A surface that mixes exposed charges with small hydrophobic patches poses a chemical problem: a binder must cover the nonpolar parts without stranding charged groups away from water. The site on this HNH endonuclease was of that kind, a largely helical stretch in which glutamates lay among alanine, valine and leucine side chains. The binder was a nanobody. All structures and outcomes reported here were computed, not measured.

Target sequence: MDKPHNGGKWTPARFHSFIKSALRRASMRWPPKHEVKKAARVERGKYLCNGCGEIVPASIKKDGKRKSNVHVDHVVPVIDPAKGFVSWDDTIERMFCEAGDLQVLCTACHAEVTAEERLIAKERKQLEKNNNDRSL

Starting nanobody: QVQLVESGGGLVRPGGSLRLSCAASGSSIRTYFLGWYRQAPGKQRELVARITPYGKAKYADSVKGRFTISRDNAKNAVYLQMNSLKPEDTAVYYCNAVNIYNLNDDYWGQGTQVTVSS

Here is the predicted structure of the unmutated complex.
């Protein structure tokens, strides 16, 4: 396994993940995310979910704890699940997109969208692994 | 544990219709992606249609406009309505269920043969 980073200690994948995490933390303060969440509020404690179309409570009880039921989601995924990582410029443009490419989802709808993206990515990674094994 | 059993396959003439059914047992499929895959002899298994828990459907280009996937959570079942069938639709059709909360929680039926021939 090649470890070209951090004095020979890190793989390219670990280095990539380190940088992506920093960008993710910065995106939490991205003003369009706050504007989209504010625009989805119909009254105190109630939001319009853009997935199911229902007015949903701002929090729900899950596993004995109260958790947010409102998630700001990228309509166009930050990493295209069918292609994987393309470039940092593409990732940054998608991650820091404008309000028109953001949506508010309840926890159930967010879980469905996330699971579908993960399933597509899982299928892509399996195909890539099969092609690499065939090439060796 | 989820068990899936397909039915409704058979021999049909070109231009005909069939309706495939898949009955699930053991656990509720309410939180599952449900799908139909097919495999023709000598070919890789391919996705035909998938439907989300909330009822959003996606189709392979080769079947779009001809096939309709639907689910009935109360009956714990998924269906594939196949219209305007062509000889290239000949394959074994498999029902698939994948839990959206655990993608390793993934189940397959034994398959049902669909043959489109004169």

Residues are numbered sequentially along each chain, not by an antibody convention. Each design was made from, and compared with, the best one so far, termed the reference. Substitutions always refer to the binder.

## Design 1: Y54W and Y101R

Tyr54 in CDR2 packed against the target's Glu112 and hydrogen-bonded to it through the backbone, while Tyr101 in CDR3 touched the target's Ala111. With Y54W and Y101R, the binder was predicted to bind worse, and the starting design remained the reference. No reliable pose emerged, and the effects of the larger ring and the added charge could not be separated.

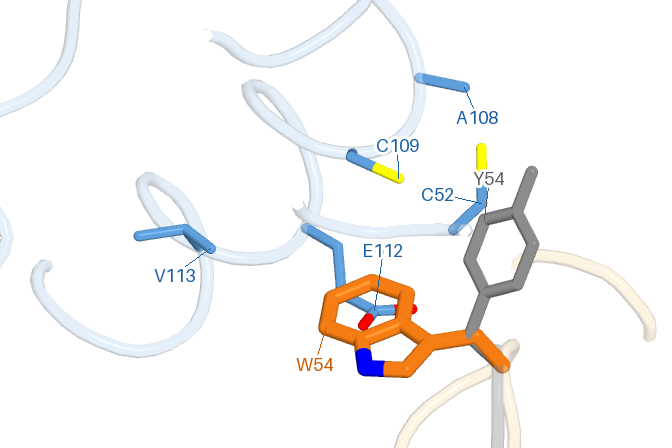
Y54W laid onto the earlier pose near the target's Ala108, Cys109 and Glu112, with the old side chain gray, the new one orange and target residues blue. These views use one predicted model apiece and draw its polar contacts as dashes; some don't hold up in repeat predictions, and the text doesn't count them.

## Design 2: F33H and P53K

Phe33 in CDR1 lay against the target's Ala115, Glu116 and Leu119, and Pro53 in CDR2 against its Glu112. The binder with F33H and P53K underperformed the reference in the prediction and was dropped. Its placement was uncertain. Either a more polar ring or the loss of proline's restraint on the loop could have been responsible.

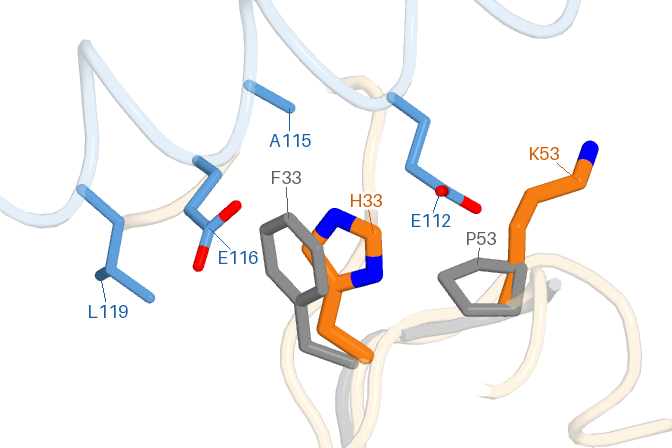
F33H and P53K laid onto the earlier pose beside the target's Glu112, Ala115, Glu116 and Leu119.

## Design 3: R50K and T52S

In CDR2, Arg50 formed a salt bridge with the target's Glu123 and touched its Leu119, while Thr52 packed against and hydrogen-bonded to its Glu112. When R50K and T52S were made, modelled binding worsened, and neither was kept. Both substitutions preserved the general chemistry of the side chain, but without a dependable pose the loss could not be assigned to either.

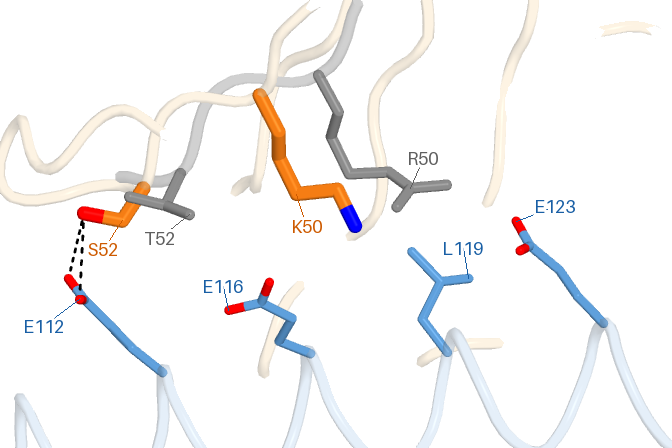
R50K and T52S with the target's Glu112, Glu116, Leu119 and Glu123.

## Design 4: K58R

Lys58 in CDR2 packed against the target's Glu116 and formed a salt bridge with it. Given K58R, the binder was expected to bind better, and this design became the reference. Arg58 kept the salt bridge, though not the packing. Its guanidinium group, which can donate hydrogen bonds to both carboxylate oxygens, may have paired more favorably with the glutamate.

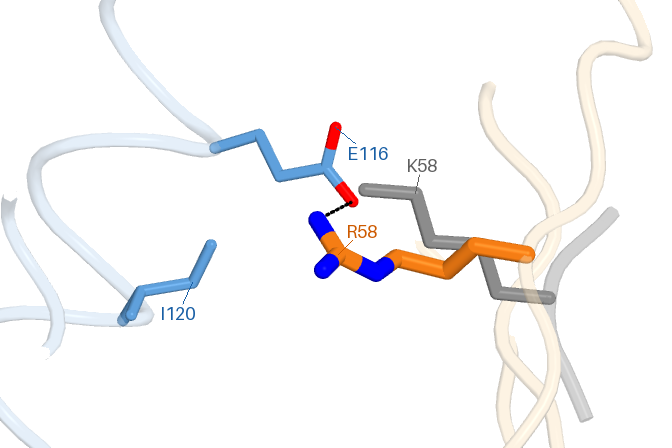
K58R beside the target's Glu116 and Ile120.

## Design 5: I100D

Ile100 in CDR3 rested on the target's Ala115. The binder with I100D fell far below the reference in predicted binding and was discarded. It could not be placed with confidence. A carboxylate was probably ill suited to covering an alanine, particularly with the target's acidic Glu112 nearby.

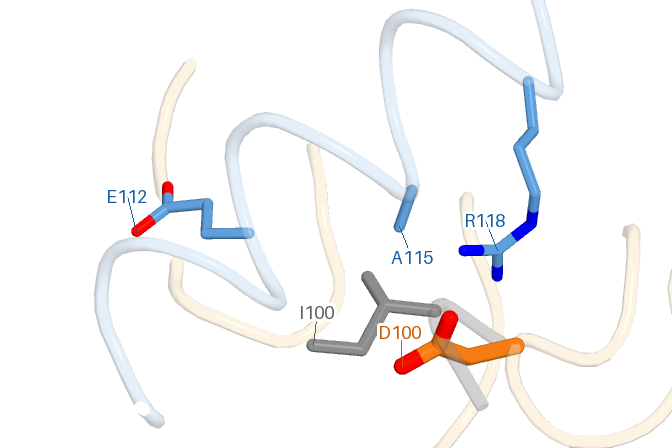
I100D near the target's Glu112, Ala115 and Arg118.

## Design 6: Y54V

In the reference, Tyr54 touched the target's Ala108 and Glu112 and made a backbone hydrogen bond to the latter. With Y54V, the binder was computed to bind about equally well, so the reference stood. Val54 retained both interactions with Glu112 but did not reach Ala108, and the binder's Thr52 stopped packing on Glu112. The aromatic ring therefore appeared dispensable.

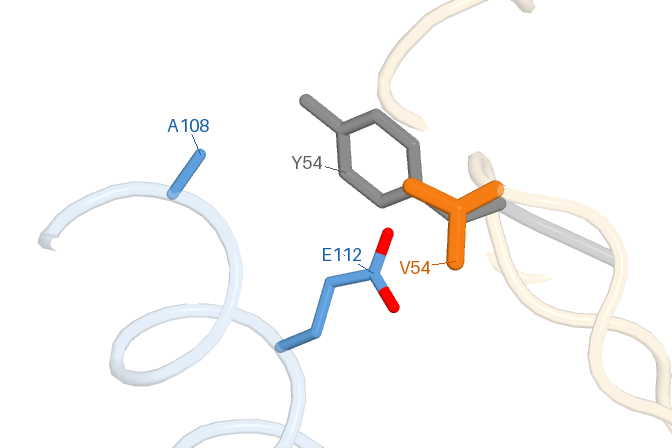
Y54V beside the target's Ala108 and Glu112.

## Design 7: R50K

Arg50 now bridged two target glutamates, Glu116 and Glu123, and also touched the target's Leu119. Given R50K alone, the binder was predicted to bind far worse, and arginine was retained. No credible pose was obtained. Positive charge was evidently not enough, perhaps because lysine's single amino group could not span two carboxylates as the broader guanidinium did.

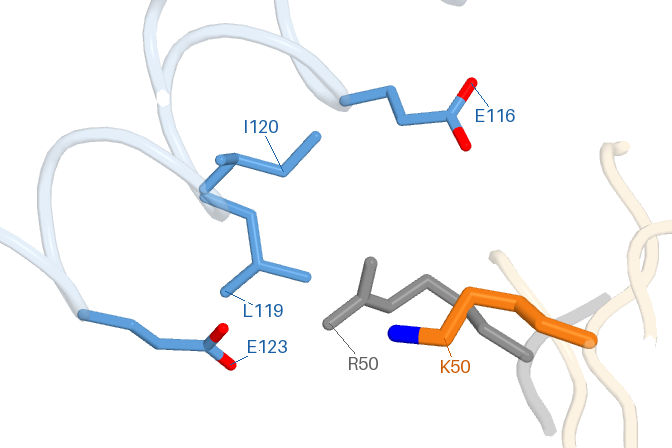
R50K among the target's Glu116, Leu119, Ile120 and Glu123.

## Design 8: R50L

R50L put a hydrophobic side chain in place of the same arginine, the partner of the target's Glu116, Glu123 and Leu119. This binder underperformed the reference by a wide predicted margin and was rejected. Its position on the target was unresolved. Leucine might have suited Leu119, but it could form neither salt bridge.

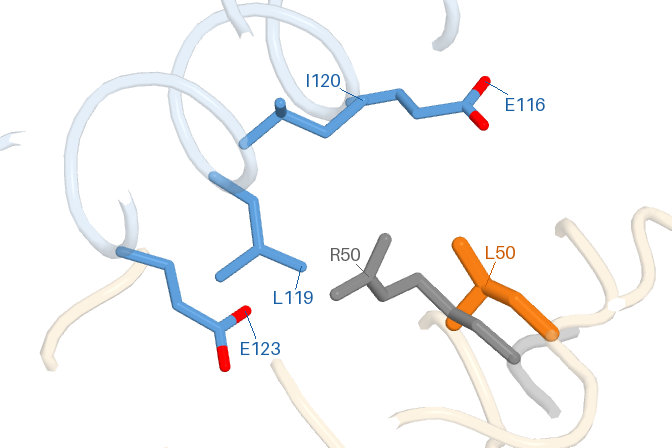
R50L with the target's Glu116, Leu119, Ile120 and Glu123.

## Design 9: F33Y

F33Y added a hydroxyl to the ring that covered the target's Ala115, Glu116 and Leu119. When it was made, modelled binding became far worse, and Phe33 stayed. There was no trustworthy pose to inspect, but the hydroxyl may have been crowded or buried without a hydrogen-bonding partner.

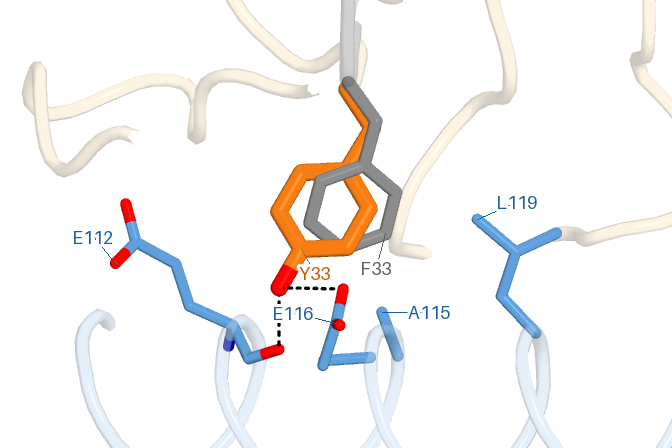
F33Y near the target's Glu112, Ala115, Glu116 and Leu119.

## Design 10: Y54K

Tyr54 still packed on the target's Ala108 and Glu112, with its backbone hydrogen bond to Glu112. Given Y54K, the binder was expected to bind better, and the design became the new reference. Lys54 kept these contacts and also reached the target's Cys109. A long, flexible chain may have followed the helix more closely than tyrosine or valine. Its charge may also have suited the acidic surroundings, although no salt bridge was seen.

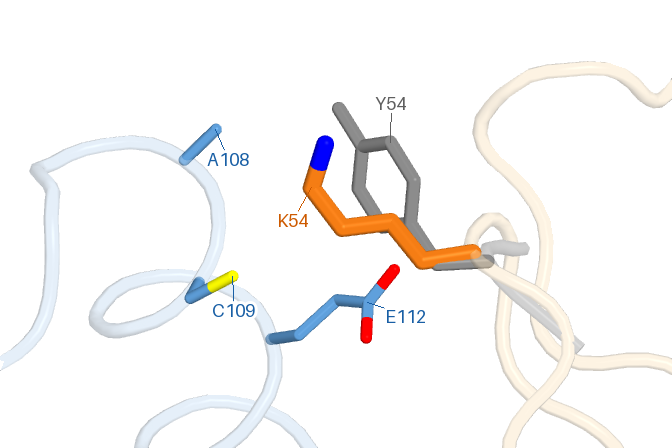
Y54K beside the target's Ala108, Cys109 and Glu112.

## Design 11: I100V

In this reference, Ile100 touched the target's Glu112 and Ala115. The binder with I100V roughly matched the reference in the prediction and was not adopted. Val100 contacted only Glu112, while the binder's Lys54 lost its contact with Ala108 and its backbone hydrogen bond to Glu112. Taken with the aspartate result, this suggested that nonpolar character mattered more at position 100 than exact size.

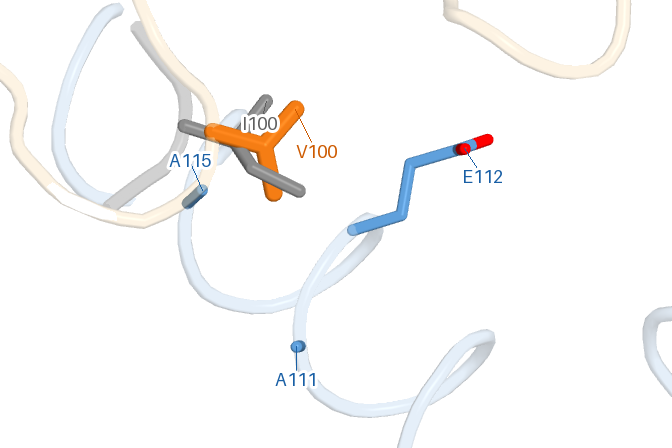
I100V near the target's Ala111, Glu112 and Ala115.

## Design 12: F33Y with Lys54 present

F33Y was repeated in the reference carrying Lys54, where Phe33 still lay on the target's Ala115, Glu116 and Leu119. Computed binding was again far worse, and the substitution was set aside. Once more no pose was convincing, which suggested a local intolerance of the hydroxyl that the change in CDR2 had not relieved.

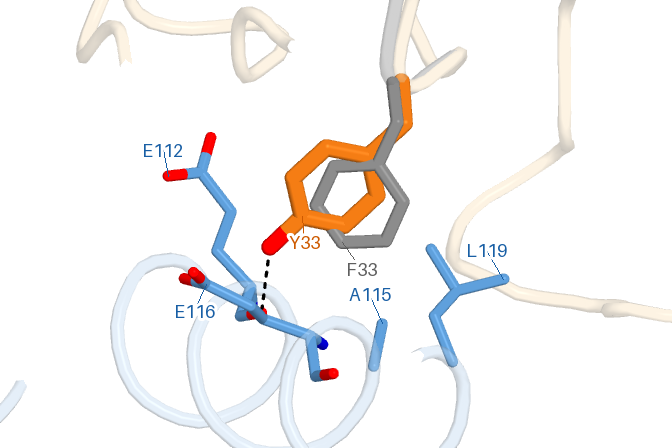
F33Y with the target's Glu112, Ala115, Glu116 and Leu119.

## Design 13: F33L

F33L replaced the ring over the target's Ala115, Glu116 and Leu119 with an aliphatic group. The binder was predicted to bind essentially no differently, and Phe33 was kept. Leu33 covered Ala115 and Glu116, but neither it nor the binder's Leu103 touched Leu119, while the binder's Arg50 gained packing on Glu116. The position seemed to need hydrophobicity rather than aromaticity.

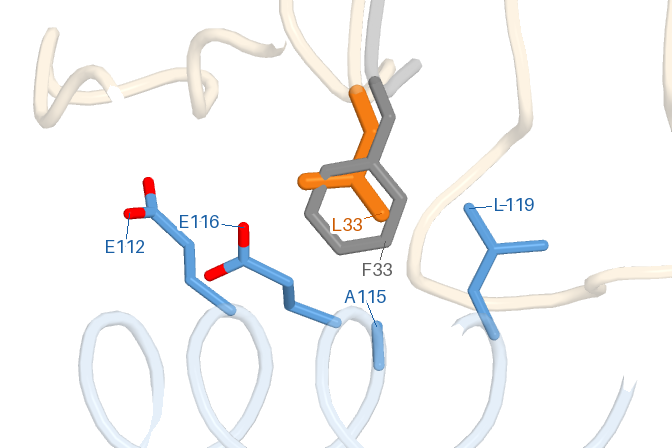
F33L beside the target's Glu112, Ala115, Glu116 and Leu119.

## Design 14: F33R

F33R introduced a positive charge where Phe33 met the target's Ala115, Glu116 and Leu119. This binder fell far short of the reference in modelled binding and was not carried forward. It had no well-defined pose. Despite the neighboring glutamates, a long charged side chain probably fitted poorly on a patch that had accepted only phenylalanine and leucine.

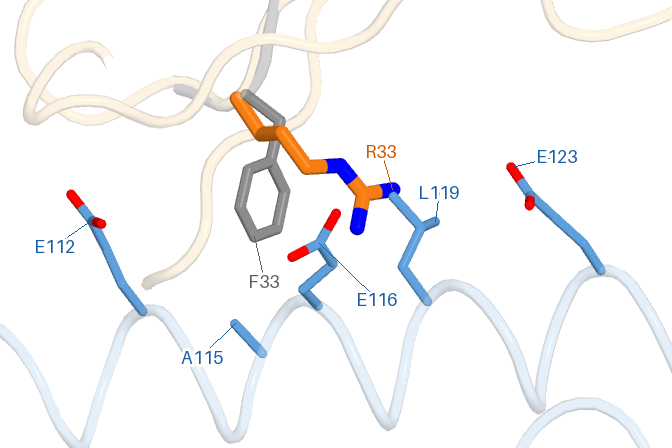
F33R laid onto the earlier pose near the target's Ala115, Glu116, Leu119 and Glu123.

## Design 15: T52F and K56M

In CDR2, Thr52 packed against and hydrogen-bonded to the target's Glu112, whereas Lys56 made no persistent contact. When T52F and K56M were made, predicted binding improved, and both entered the reference. Phe52 gave up the hydrogen bond but lay across the target's Glu112, Val113 and Glu116. Met56 reached the target's Cys109 and Val113, along with Gly51 in a target loop.

Elsewhere, the binder's Lys54 gained the target's Cys52, its Val98 gained Leu119, and its Arg50 shifted its packing from Leu119 to Glu116. Broader nonpolar coverage around Val113 was a plausible cause, but neither substitution could be credited alone.

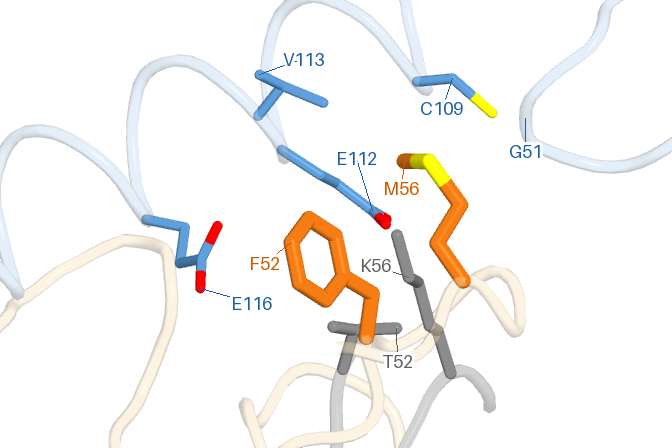
T52F and K56M with the target's Gly51, Cys109, Glu112, Val113 and Glu116.

## Design 16: R50H

Arg50 packed against the target's Glu116 and formed salt bridges with both Glu116 and Glu123. Given R50H, the binder was expected to bind far worse, and the reference was unchanged. No secure placement was found. Histidine is shorter and mostly uncharged at neutral pH, so, like lysine and leucine, it was probably unable to engage both glutamates.

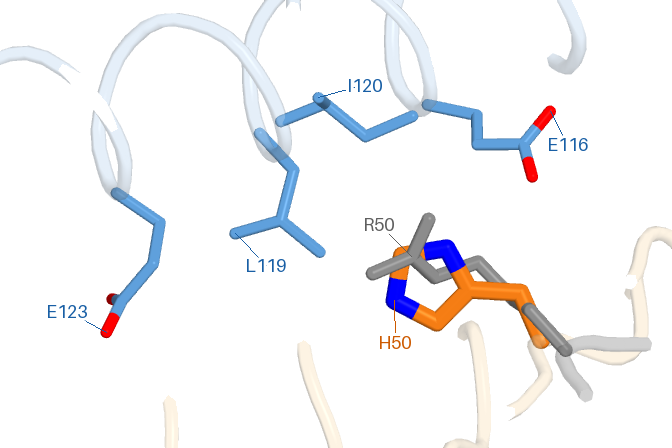
R50H among the target's Glu116, Leu119, Ile120 and Glu123.

## Design 17: N104D

Asn104 in CDR3 only grazed the target's Lys122. The binder with N104D was about level with the reference in the prediction and was not retained. Asp104 did form a salt bridge with Lys122. Such a pair may add little at the edge of an interface, where water solvates both charges well.

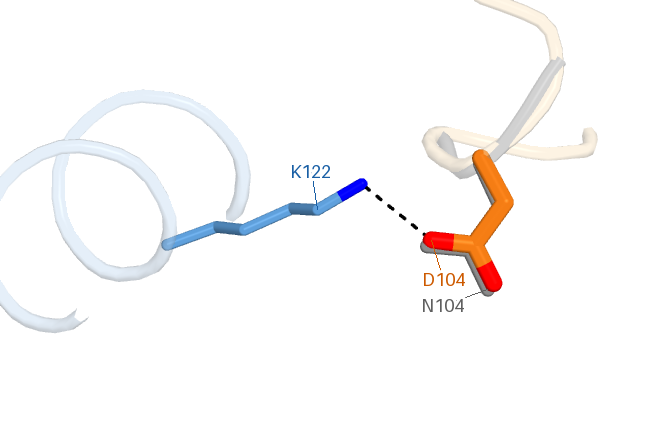
N104D beside the target's Lys122.

## Design 18: F52L

Phe52 covered the target's Glu112, Val113 and Glu116. When F52L was made, the binder was computed to bind about equally well, and Phe52 remained. Leu52 touched the same residues, although the binder's Val98 lost contact with the target's Leu119. A sizeable hydrophobic side chain appeared sufficient here, with or without a ring.

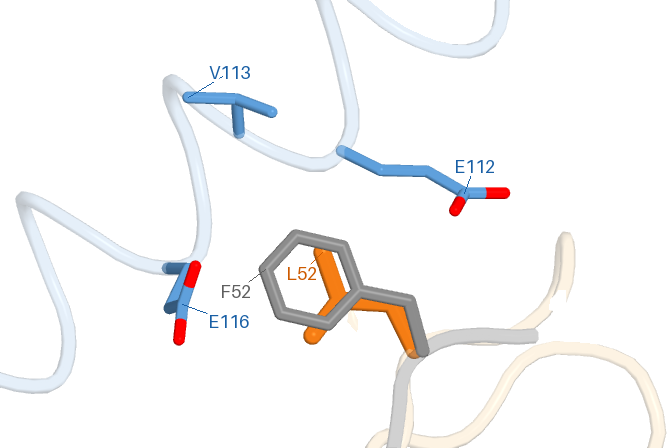
F52L against the target's Glu112, Val113 and Glu116.

## The final design

Design 15 was the best overall, carrying K58R, Y54K, T52F and K56M, all in CDR2. It was predicted to bind far better than the starting nanobody, although its modelled interface was only moderately confident.

Final nanobody: QVQLVESGGGLVRPGGSLRLSCAASGSSIRTYFLGWYRQAPGKQRELVARIFPKGMARYADSVKGRFTISRDNAKNAVYLQMNSLKPEDTAVYYCNAVNIYNLNDDYWGQGTQVTVSS

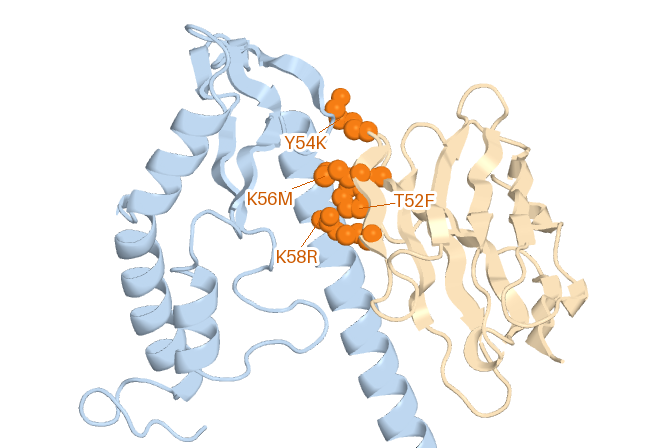
The whole final complex, with the target pale blue, the binder pale orange and side chains that differ from the start shown as orange spheres.

## What the predictions favored

The predictions favored arginines against the target's glutamates. The binder's Arg50 bridged Glu116 and Glu123, and lysine, leucine and histidine were all much poorer there. Its Arg58 was preferred to lysine opposite Glu116, and its framework Tyr37, never varied, hydrogen-bonded to Glu123.

Beside these charges, they favored nonpolar coverage of the helix: phenylalanine or leucine at binder position 33 over Ala115 and Glu116, and isoleucine or valine at position 100. Phenylalanine or leucine at position 52, together with Met56, covered the target's Val113. At position 54, lysine was preferred to tyrosine and extended the contact toward the target's Cys109 and Cys52.

The changes to avoid were replacing Arg50, placing a hydroxyl or positive charge at position 33, and placing an acid at position 100. An added peripheral salt bridge to the target's Lys122 brought no clear predicted benefit.